Scientist: The target is cytochrome C from Flavobacteriaceae, with the sequence: MRRPLIILILISLLFSCKKEEKKNTELIMYKQSEMAALMNTMYHVNLNLKEKILKGQIPDSFPERYLKIHTATLTDSTDRTPSFKQFSNLYIQNMKKVYTSSKDSLTTNFNQAVNSCIACHQTTCTGPIPRIKKLLIK

The starting minibinder is: PTPAEQLKIYKKELKIFARMAAAMGDEEAKRSTEKVLRHARAALKKSQKMFDKGDPALEIKITNGMQQLTAMMQVIAAQV

In silico complex, binder last:
């Protein structure tokens, strides 16, 4: 009678540890989607691009990782709506235009790309808008 | 263009956008577009106040607002 009770207690302890680890893993994955990570990367790359433009420097090549906007996993996969896909296409088009701009068009085209980010975020996730507005060139 | 002319153009573009939103058939896309319209109306109201005060930042404010409307109009057009 005592031996089967000890085995059941040990199995319960192992089961509890696995449940806690699973919950922690799910919380980490839920907070750090591929799309959220990409949005943060693009913000910092665009902030550096703004600084180059303000110094009168010609931008380098278009960052290939921006194309991950089409495939990066969203926290909620149903948020990749037809509108989201069209905003993604428009953003990529506008950012490519920045990297092929003449010096005279560079500020206007950069702000156009930033304003397309703002427009998309007005439809769904409004929290980042104040940060995105900091990218605009005055 | 003068500040008054810029504000008139912005009002005209907003009217065009409002008619596009009203004509949409997809209810979910229409609701998303109406959120952009609400932000644009608030931005126009602020631009009117800036015009009344002679605020020197008015041109930049209108340009940014119009670029945001243009982005949403391009997205709507791509969905038809």
């Amino acid at each position: 009678m005592r031996r089967p009770l000890i085995i059941l207690i040990l199995i319960s302890l192992l089961f509890s540890c696995k449940k806690e680890e699973k919950k922690n893993t799910e919380l980490i994955m839920y907070k750090q989607s591929e799309m959220a990570a990409l949005m943060n990367t693009m913000y910092h790359v665009n902030l550096n691009l703004k600084e180059k433009i303000l110094k009168g420097q010609i931008p380098d090549s278009f960052p290939e990782r921006y194309l991950k906007i089409h495939t990066a996993t969203l926290t909620d996969s149903t948020d990749r709506t037809p509108s989201f896909k069209q905003f993604s296409n428009l953003y990529i088009q506008n950012m490519k235009k920045v990297y092929t701009s003449s010096k005279d068009s560079l500020t206007t085209n950069f702000n156009q790309a930033v304003n397309s980010c703002i427009a998309c975020h007005q439809t769904t996730c409004t929290g980042p808008i104040p940060r995105i507005k900091k990218l605009l060139i005055k | 263009p003068t500040p008054a002319e810029q504000l008139k153009i912005y009002k005209k573009e907003l009217k065009i956008f409002a008619r596009m939103a009203a004509a949409m058939g997809d209810e979910e896309a229409k609701r998303s577009t109406e959120k952009v319209l609400r932000h644009a109306r608030a931005a126009l109201k602020k631009s009117q106040k800036m015009f009344d005060k002679g605020d020197p930042a008015l041109e930049i404010k209108i340009t940014n607002g119009m670029q945001q409307l243009t982005a949403m109009m391009q997205v709507i057009a791509a969905q038809v």

Colleague: Every structure and binding effect we discuss is computed rather than measured.

Scientist: What happens on changing the binder's glutamine 68 to methionine?

Colleague: That mutant is a far poorer predicted binder, so the starting design remains our baseline. Gln68, on helix 3, hydrogen-bonds to the target's Asn115 and Gln122 and rests against Asn115 and Ile118. Methionine trades all that for contact with Ala119, while the binder's Lys35, His39 and Asn64 lose packing. Despite some new contacts elsewhere, the long, flexible side chain seems to fit poorly.

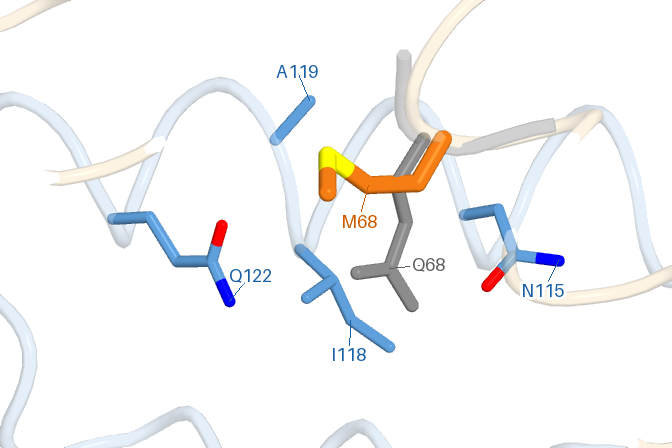
Glutamine 68 to methionine, with the old side chain gray, the new one orange, and target residues Asn115, Ile118, Ala119 and Gln122 blue. These views use one predicted model apiece and draw its polar contacts as dashes; the discussion ignores those that don't recur across predictions.

Scientist: And next door, glutamine 67 to glutamate?

Colleague: By the model, it is far less likely to bind, and it is dropped. Gln67 lies against the target's Gln112 and Asn115, hydrogen-bonding to the former's backbone and to the latter. Glutamate has a similar shape but a negative charge, which may be unwelcome near a backbone carbonyl. The mutant cannot be placed reliably on the target, so that remains an inference.

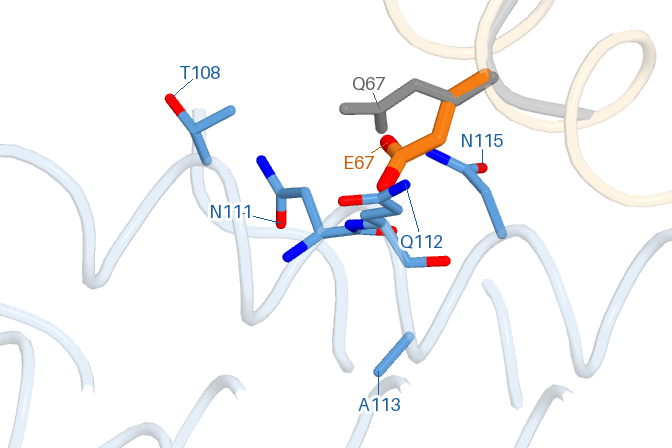
Glutamine 67 to glutamate, laid onto the earlier pose, near target Thr108, Gln112 and Asn115.

Scientist: What about glutamine 68 to isoleucine together with glutamine 79 to leucine?

Colleague: This is a better predicted binder and becomes the baseline. Ile68 gives up glutamine's hydrogen bonds but keeps contact with the target's Asn115 and Ile118 and adds Ala119. Leu79, at the end of helix 3, exchanges a hydrogen bond to target Ser83 for packing against Pro82 and Gln86. The binder's Gln67 also gains a hydrogen bond to the backbone of target Thr108. Well-fitted nonpolar surfaces may repay the lost bonds, but neither substitution can be credited alone.

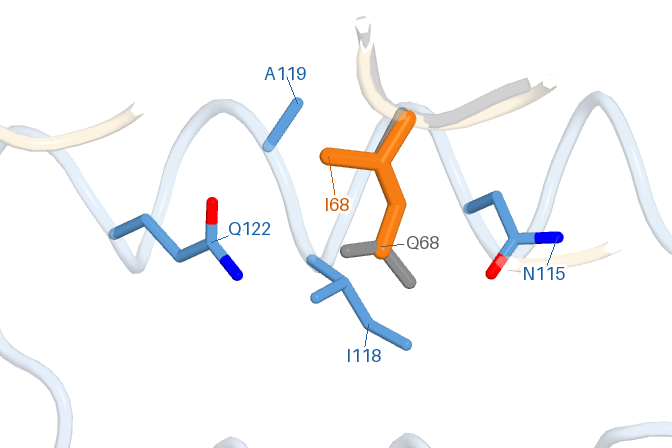
Glutamine 68 to isoleucine beside target Asn115, Ile118, Ala119 and Gln122.

Scientist: From there, what does isoleucine 60 to glutamate do?

Colleague: Predicted binding is about the same, so the baseline stays. Ile60, on helix 3, has no lasting contact with the target, whereas glutamate reaches its Lys138. Opposite charges attract, but perhaps water screens them at this edge.

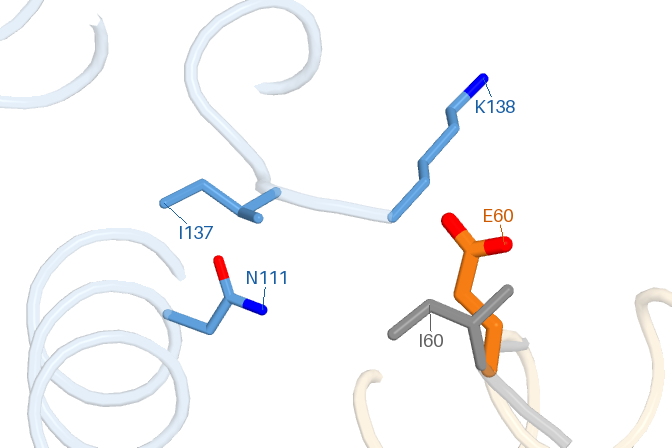
Isoleucine 60 to glutamate near target Asn111, Ile137 and Lys138.

Scientist: How about glutamate 28 to serine with isoleucine 60 to valine?

Colleague: The model finds it about as likely to bind, and neither substitution is kept. On helix 2, serine loses Glu28's faint contact with target Thr81. The binder's Val60 meets target Lys138, and its Met72 picks up target Thr123, with no evident net benefit.

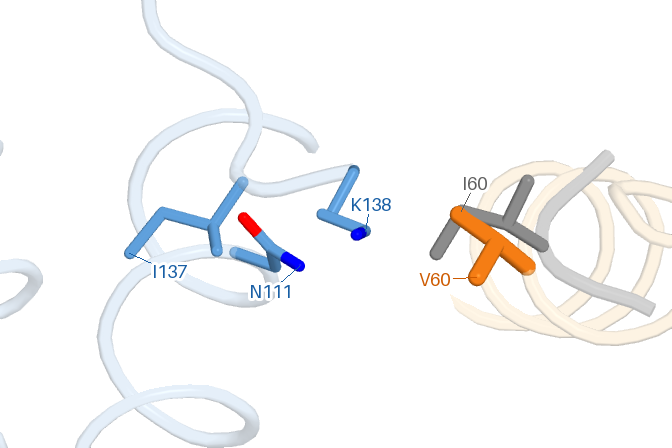
Isoleucine 60 to valine near target Asn111, Ile137 and Lys138.

Scientist: And isoleucine 60 to valine with glutamine 67 to serine?

Colleague: The predicted stability of the complex hardly moves, and the baseline holds. Here Val60 finds no steady partner. Ser67 loses glutamine's contacts with target Thr108, Asn111 and Gln112, but still touches and hydrogen-bonds to Asn115. That suggests glutamate's trouble at this position comes from its charge more than from lost bonds.

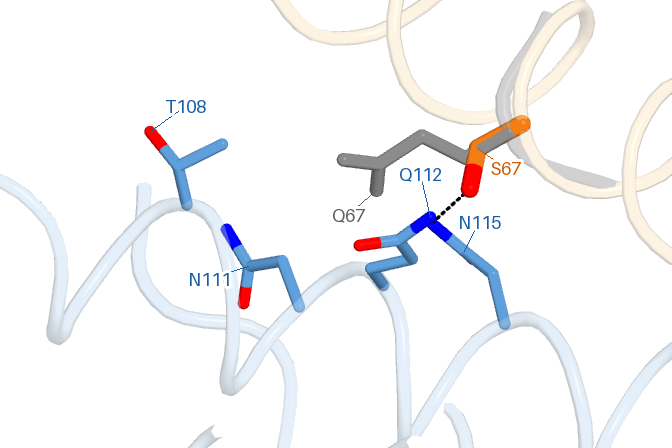
Glutamine 67 to serine, with target Thr108, Asn111, Gln112 and Asn115.

Scientist: What comes of methionine 72 to tyrosine plus alanine 78 to histidine?

Colleague: The pair is predicted to destabilize the complex greatly and is discarded. Both sit on helix 3. Tyr72 keeps methionine's contact with target Phe87, adds Ala119 and Thr123, and hydrogen-bonds to Ala119's backbone. His78 touches target Gln86, as alanine does, but the binder's Leu79 loses its hold on that residue. The rings may crowd a closely fitted surface, though I cannot say which is responsible.

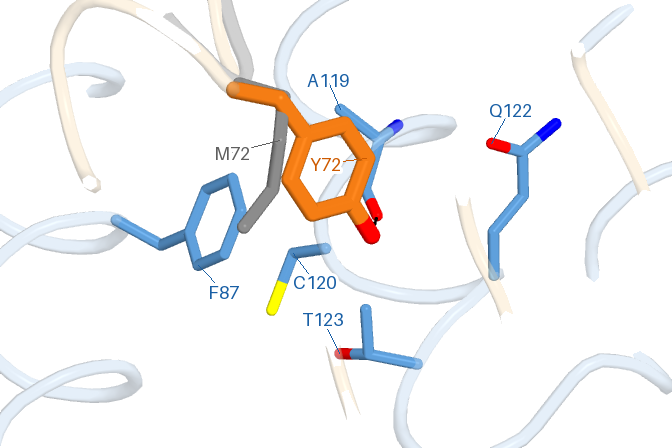
Methionine 72 to tyrosine among target Phe87, Ala119 and Thr123.

Scientist: What about lysine 15 to proline?

Colleague: By the model, this mutant is more likely to bind, and it becomes the baseline. Position 15 is on helix 1, and neither residue there makes steady contact with the target. On helix 2, the binder's Glu28, Ala29 and Ser32 now settle against target Pro82. Meanwhile, its Ser32, His39 and Asn64 lose packing with target Thr123, Gln122 and Leu136, respectively. Proline tends to bend or break helices, so it may reposition helix 2 indirectly, but the contacts do not establish the cause.

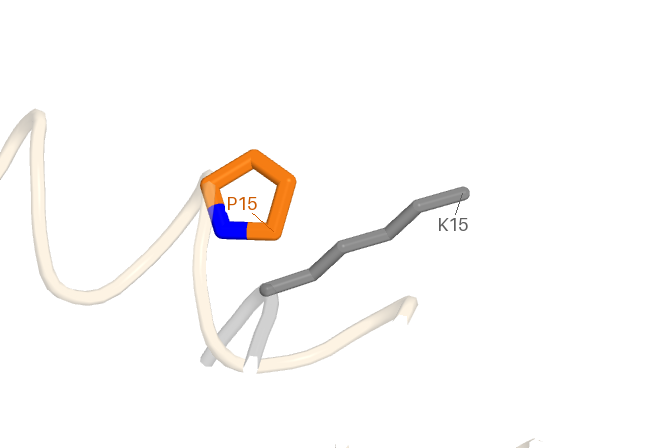
Lysine 15 to proline, with the old binder laid onto the new pose and no target residue close enough to draw.

Scientist: With that in place, how does glutamine 74 to arginine fare?

Colleague: It is a comparable predicted binder and is not carried forward. Either side chain leans from helix 3 onto target Leu90, and the binder's Asn64 gains packing with target Asn115. The nonpolar stem common to glutamine and arginine may be all that leucine needs.

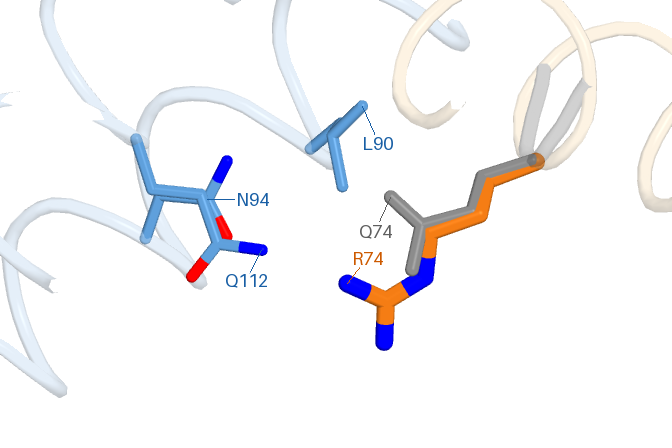
Glutamine 74 to arginine near target Leu90, Asn94 and Gln112.

Scientist: And lysine 35 to arginine with isoleucine 68 to threonine?

Colleague: Together they leave predicted binding much as it is, and the baseline stands. Arg35, on helix 2, keeps lysine's hydrogen bond to the backbone of target Thr123 but loses the packing there. Thr68 retains target Ala119 while letting go of Asn115 and Ile118. Threonine branches near the backbone like isoleucine, so a compact shape may be what separates both from methionine.

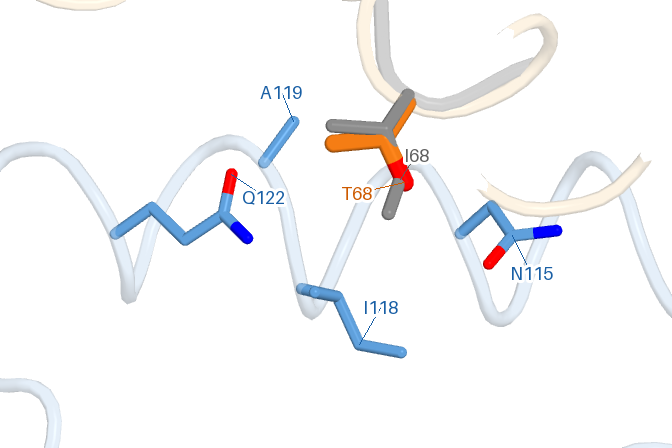
Isoleucine 68 to threonine beside target Asn115, Ile118 and Ala119.

Scientist: What does glutamate 28 to asparagine do?

Colleague: It is predicted neither to stabilize nor to destabilize the complex appreciably, so glutamate stays. Glu28 rests on target Pro82, which asparagine only grazes, and the binder's Asn64 regains target Leu136. The negative charge appears dispensable.

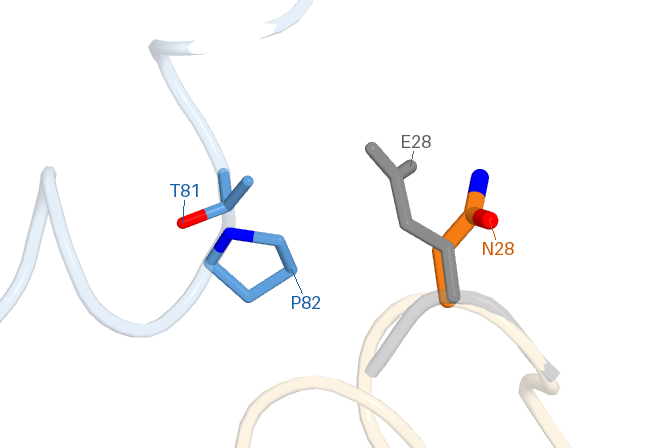
Glutamate 28 to asparagine next to target Thr81 and Pro82.

Scientist: How about glutamate 28 to leucine with histidine 39 to leucine?

Colleague: The modelled likelihood of binding is similar, and neither is adopted. Leu28 only brushes target Pro82. Further along helix 2, Leu39 keeps histidine's packing against target Thr123 but cannot make its hydrogen bond to the backbone of Gln122. Extra nonpolar character seems to offer little here.

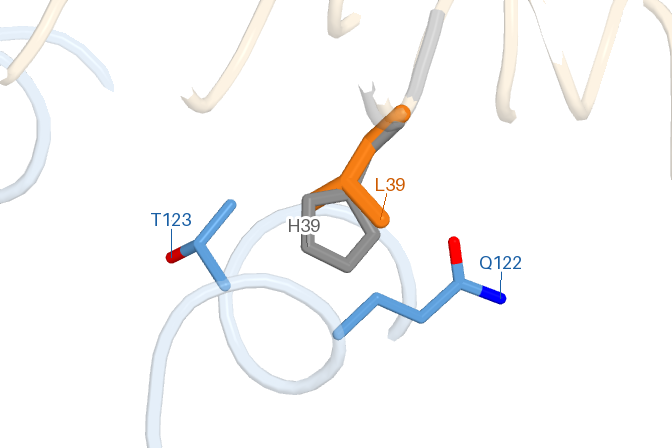
Histidine 39 to leucine beside target Gln122 and Thr123.

Scientist: And glutamate 28 to tyrosine?

Colleague: As a predicted binder it is roughly level with the baseline, which stays. Tyrosine keeps target Pro82, adds Thr81 and hydrogen-bonds to the backbone of Thr78, while the binder's Asn64 again meets target Leu136. The added contacts bring no clear gain, perhaps because they lie at the rim, where water competes.

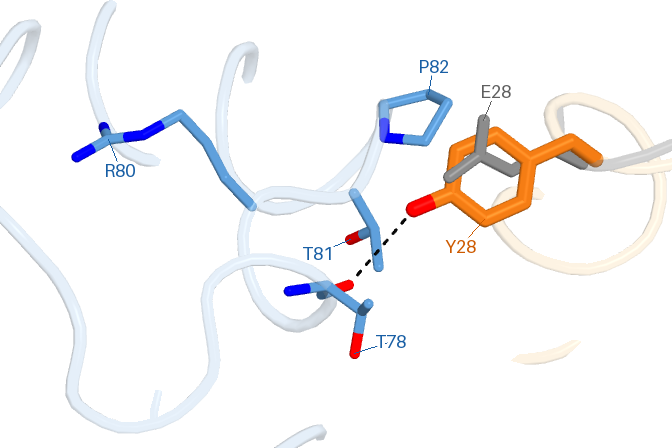
Glutamate 28 to tyrosine near target Thr78, Thr81 and Pro82.

Scientist: What does histidine 39 to leucine do on its own?

Colleague: The complex is predicted to be about equally stable, so histidine remains. Again the hydrogen bond to target Gln122's backbone goes and the contact with Thr123 survives. Either that bond contributes little or leucine's packing makes up for it.

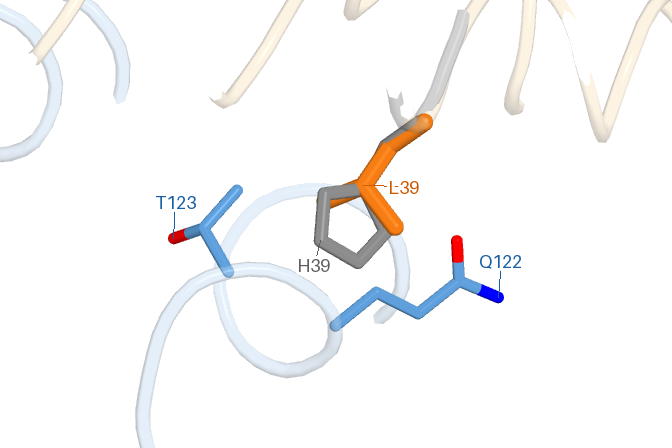
Histidine 39 to leucine, with target Gln122 and Thr123.

Scientist: What about glutamate 28 to aspartate and serine 32 to threonine?

Colleague: By the model, that mutant is about as likely to bind, and it is set aside. Asp28 still reaches target Pro82. Ser32 touches Pro82 too and hydrogen-bonds to target Ser83 through that residue's backbone and side chain. Threonine, with its extra methyl, lies against target Thr81 instead, and the binder's Val75 loses contact with Ser83. The contacts do not explain why this costs so little.

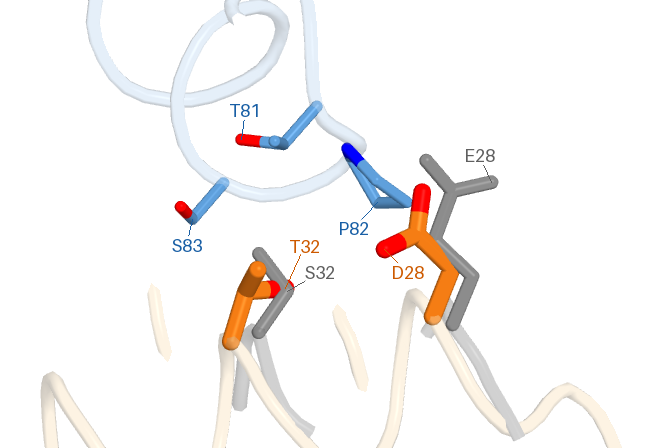
Serine 32 to threonine and glutamate 28 to aspartate near target Thr81, Pro82 and Ser83.

Scientist: And serine 32 to isoleucine with glutamine 67 to methionine?

Colleague: It is no clearly better or poorer as a predicted binder, so the baseline holds. Both positions give up hydrogen bonds: Ile32 sits against target Thr81 and Ser83, and Met67 along target Asn111, Gln112 and Asn115. The binder's Glu28 and Ala29 leave target Pro82, and its Val75 leaves target Ser83. Nonpolar packing may compensate, or the substitutions may offset each other.

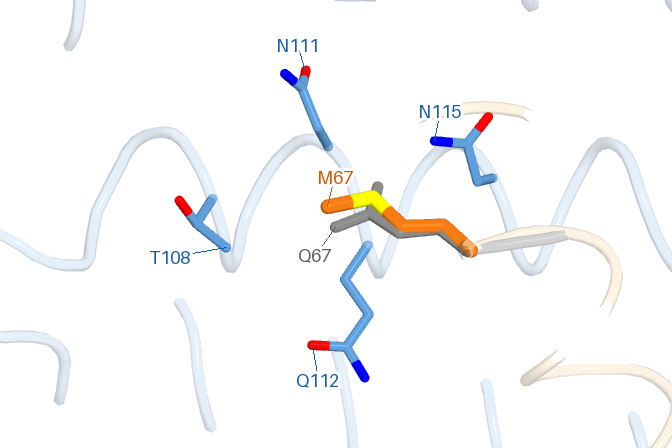
Glutamine 67 to methionine alongside target Asn111, Gln112 and Asn115.

Scientist: How does serine 32 to threonine fare alone?

Colleague: Predicted binding is essentially unchanged, and serine stays. Threonine again swaps target Pro82 and the hydrogen bonds to Ser83 for contact with Thr81, and the binder's Val75 again loses Ser83. Those bonds therefore look replaceable.

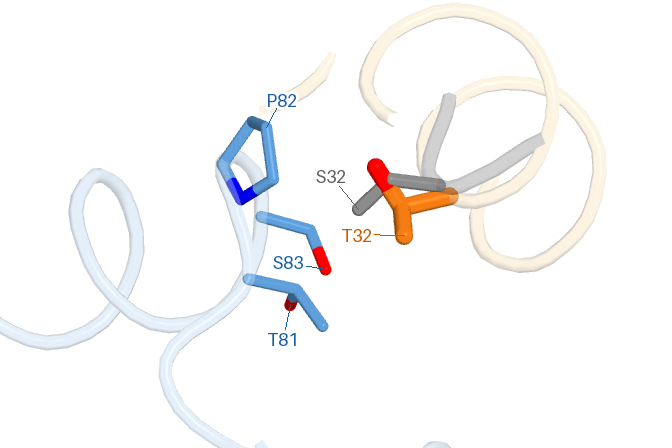
Serine 32 to threonine beside target Thr81, Pro82 and Ser83.

Scientist: Which design comes out best overall?

Colleague: The one carrying lysine 15 to proline, glutamine 68 to isoleucine and glutamine 79 to leucine. It is a far better predicted binder than the start, with a confidently modelled interface. Its sequence is: PTPAEQLKIYKKELPIFARMAAAMGDEEAKRSTEKVLRHARAALKKSQKMFDKGDPALEIKITNGMQILTAMMQVIAALV

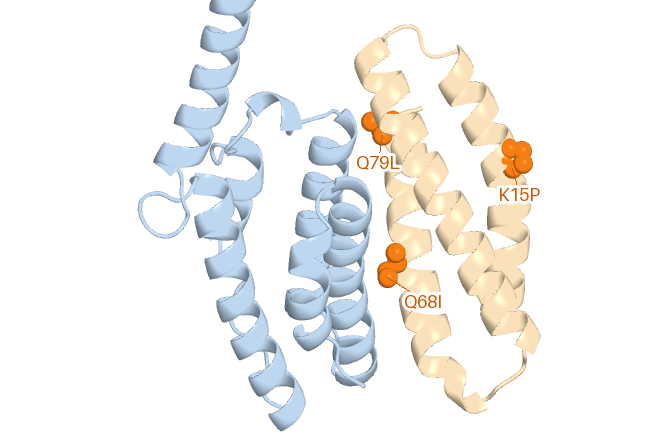
The whole final complex, target pale blue and binder pale orange, with the substituted Pro15, Ile68 and Leu79 as orange spheres.

Scientist: So what does this target want from a binder?

Colleague: The predictions favor a closely fitted, largely nonpolar face on helix 3. Ile68, Ala71 and Met72 cover the target's stretch from Asn115 to Gln122, while the binder's Val75, Ala78 and Leu79 cover target Pro82, Ser83, Gln86 and Phe87. A compact, branched side chain at 68 is favored together with leucine at 79. The binder's Asn64 and Gln67 hydrogen-bond to target Asn115, though 67 accepts other neutral residues in the pairings tried.

On helix 2, positions 28, 29 and 32 meet target Pro82, an arrangement seen with proline at binder position 15, and 35 and 39 meet target Thr123. Positions 28, 32 and 39 tolerate polar or nonpolar side chains. The predictions argue against a negative charge at 67, methionine at 68, and bulky rings at 72 and 78 together, and they do not reward added contacts for their own sake.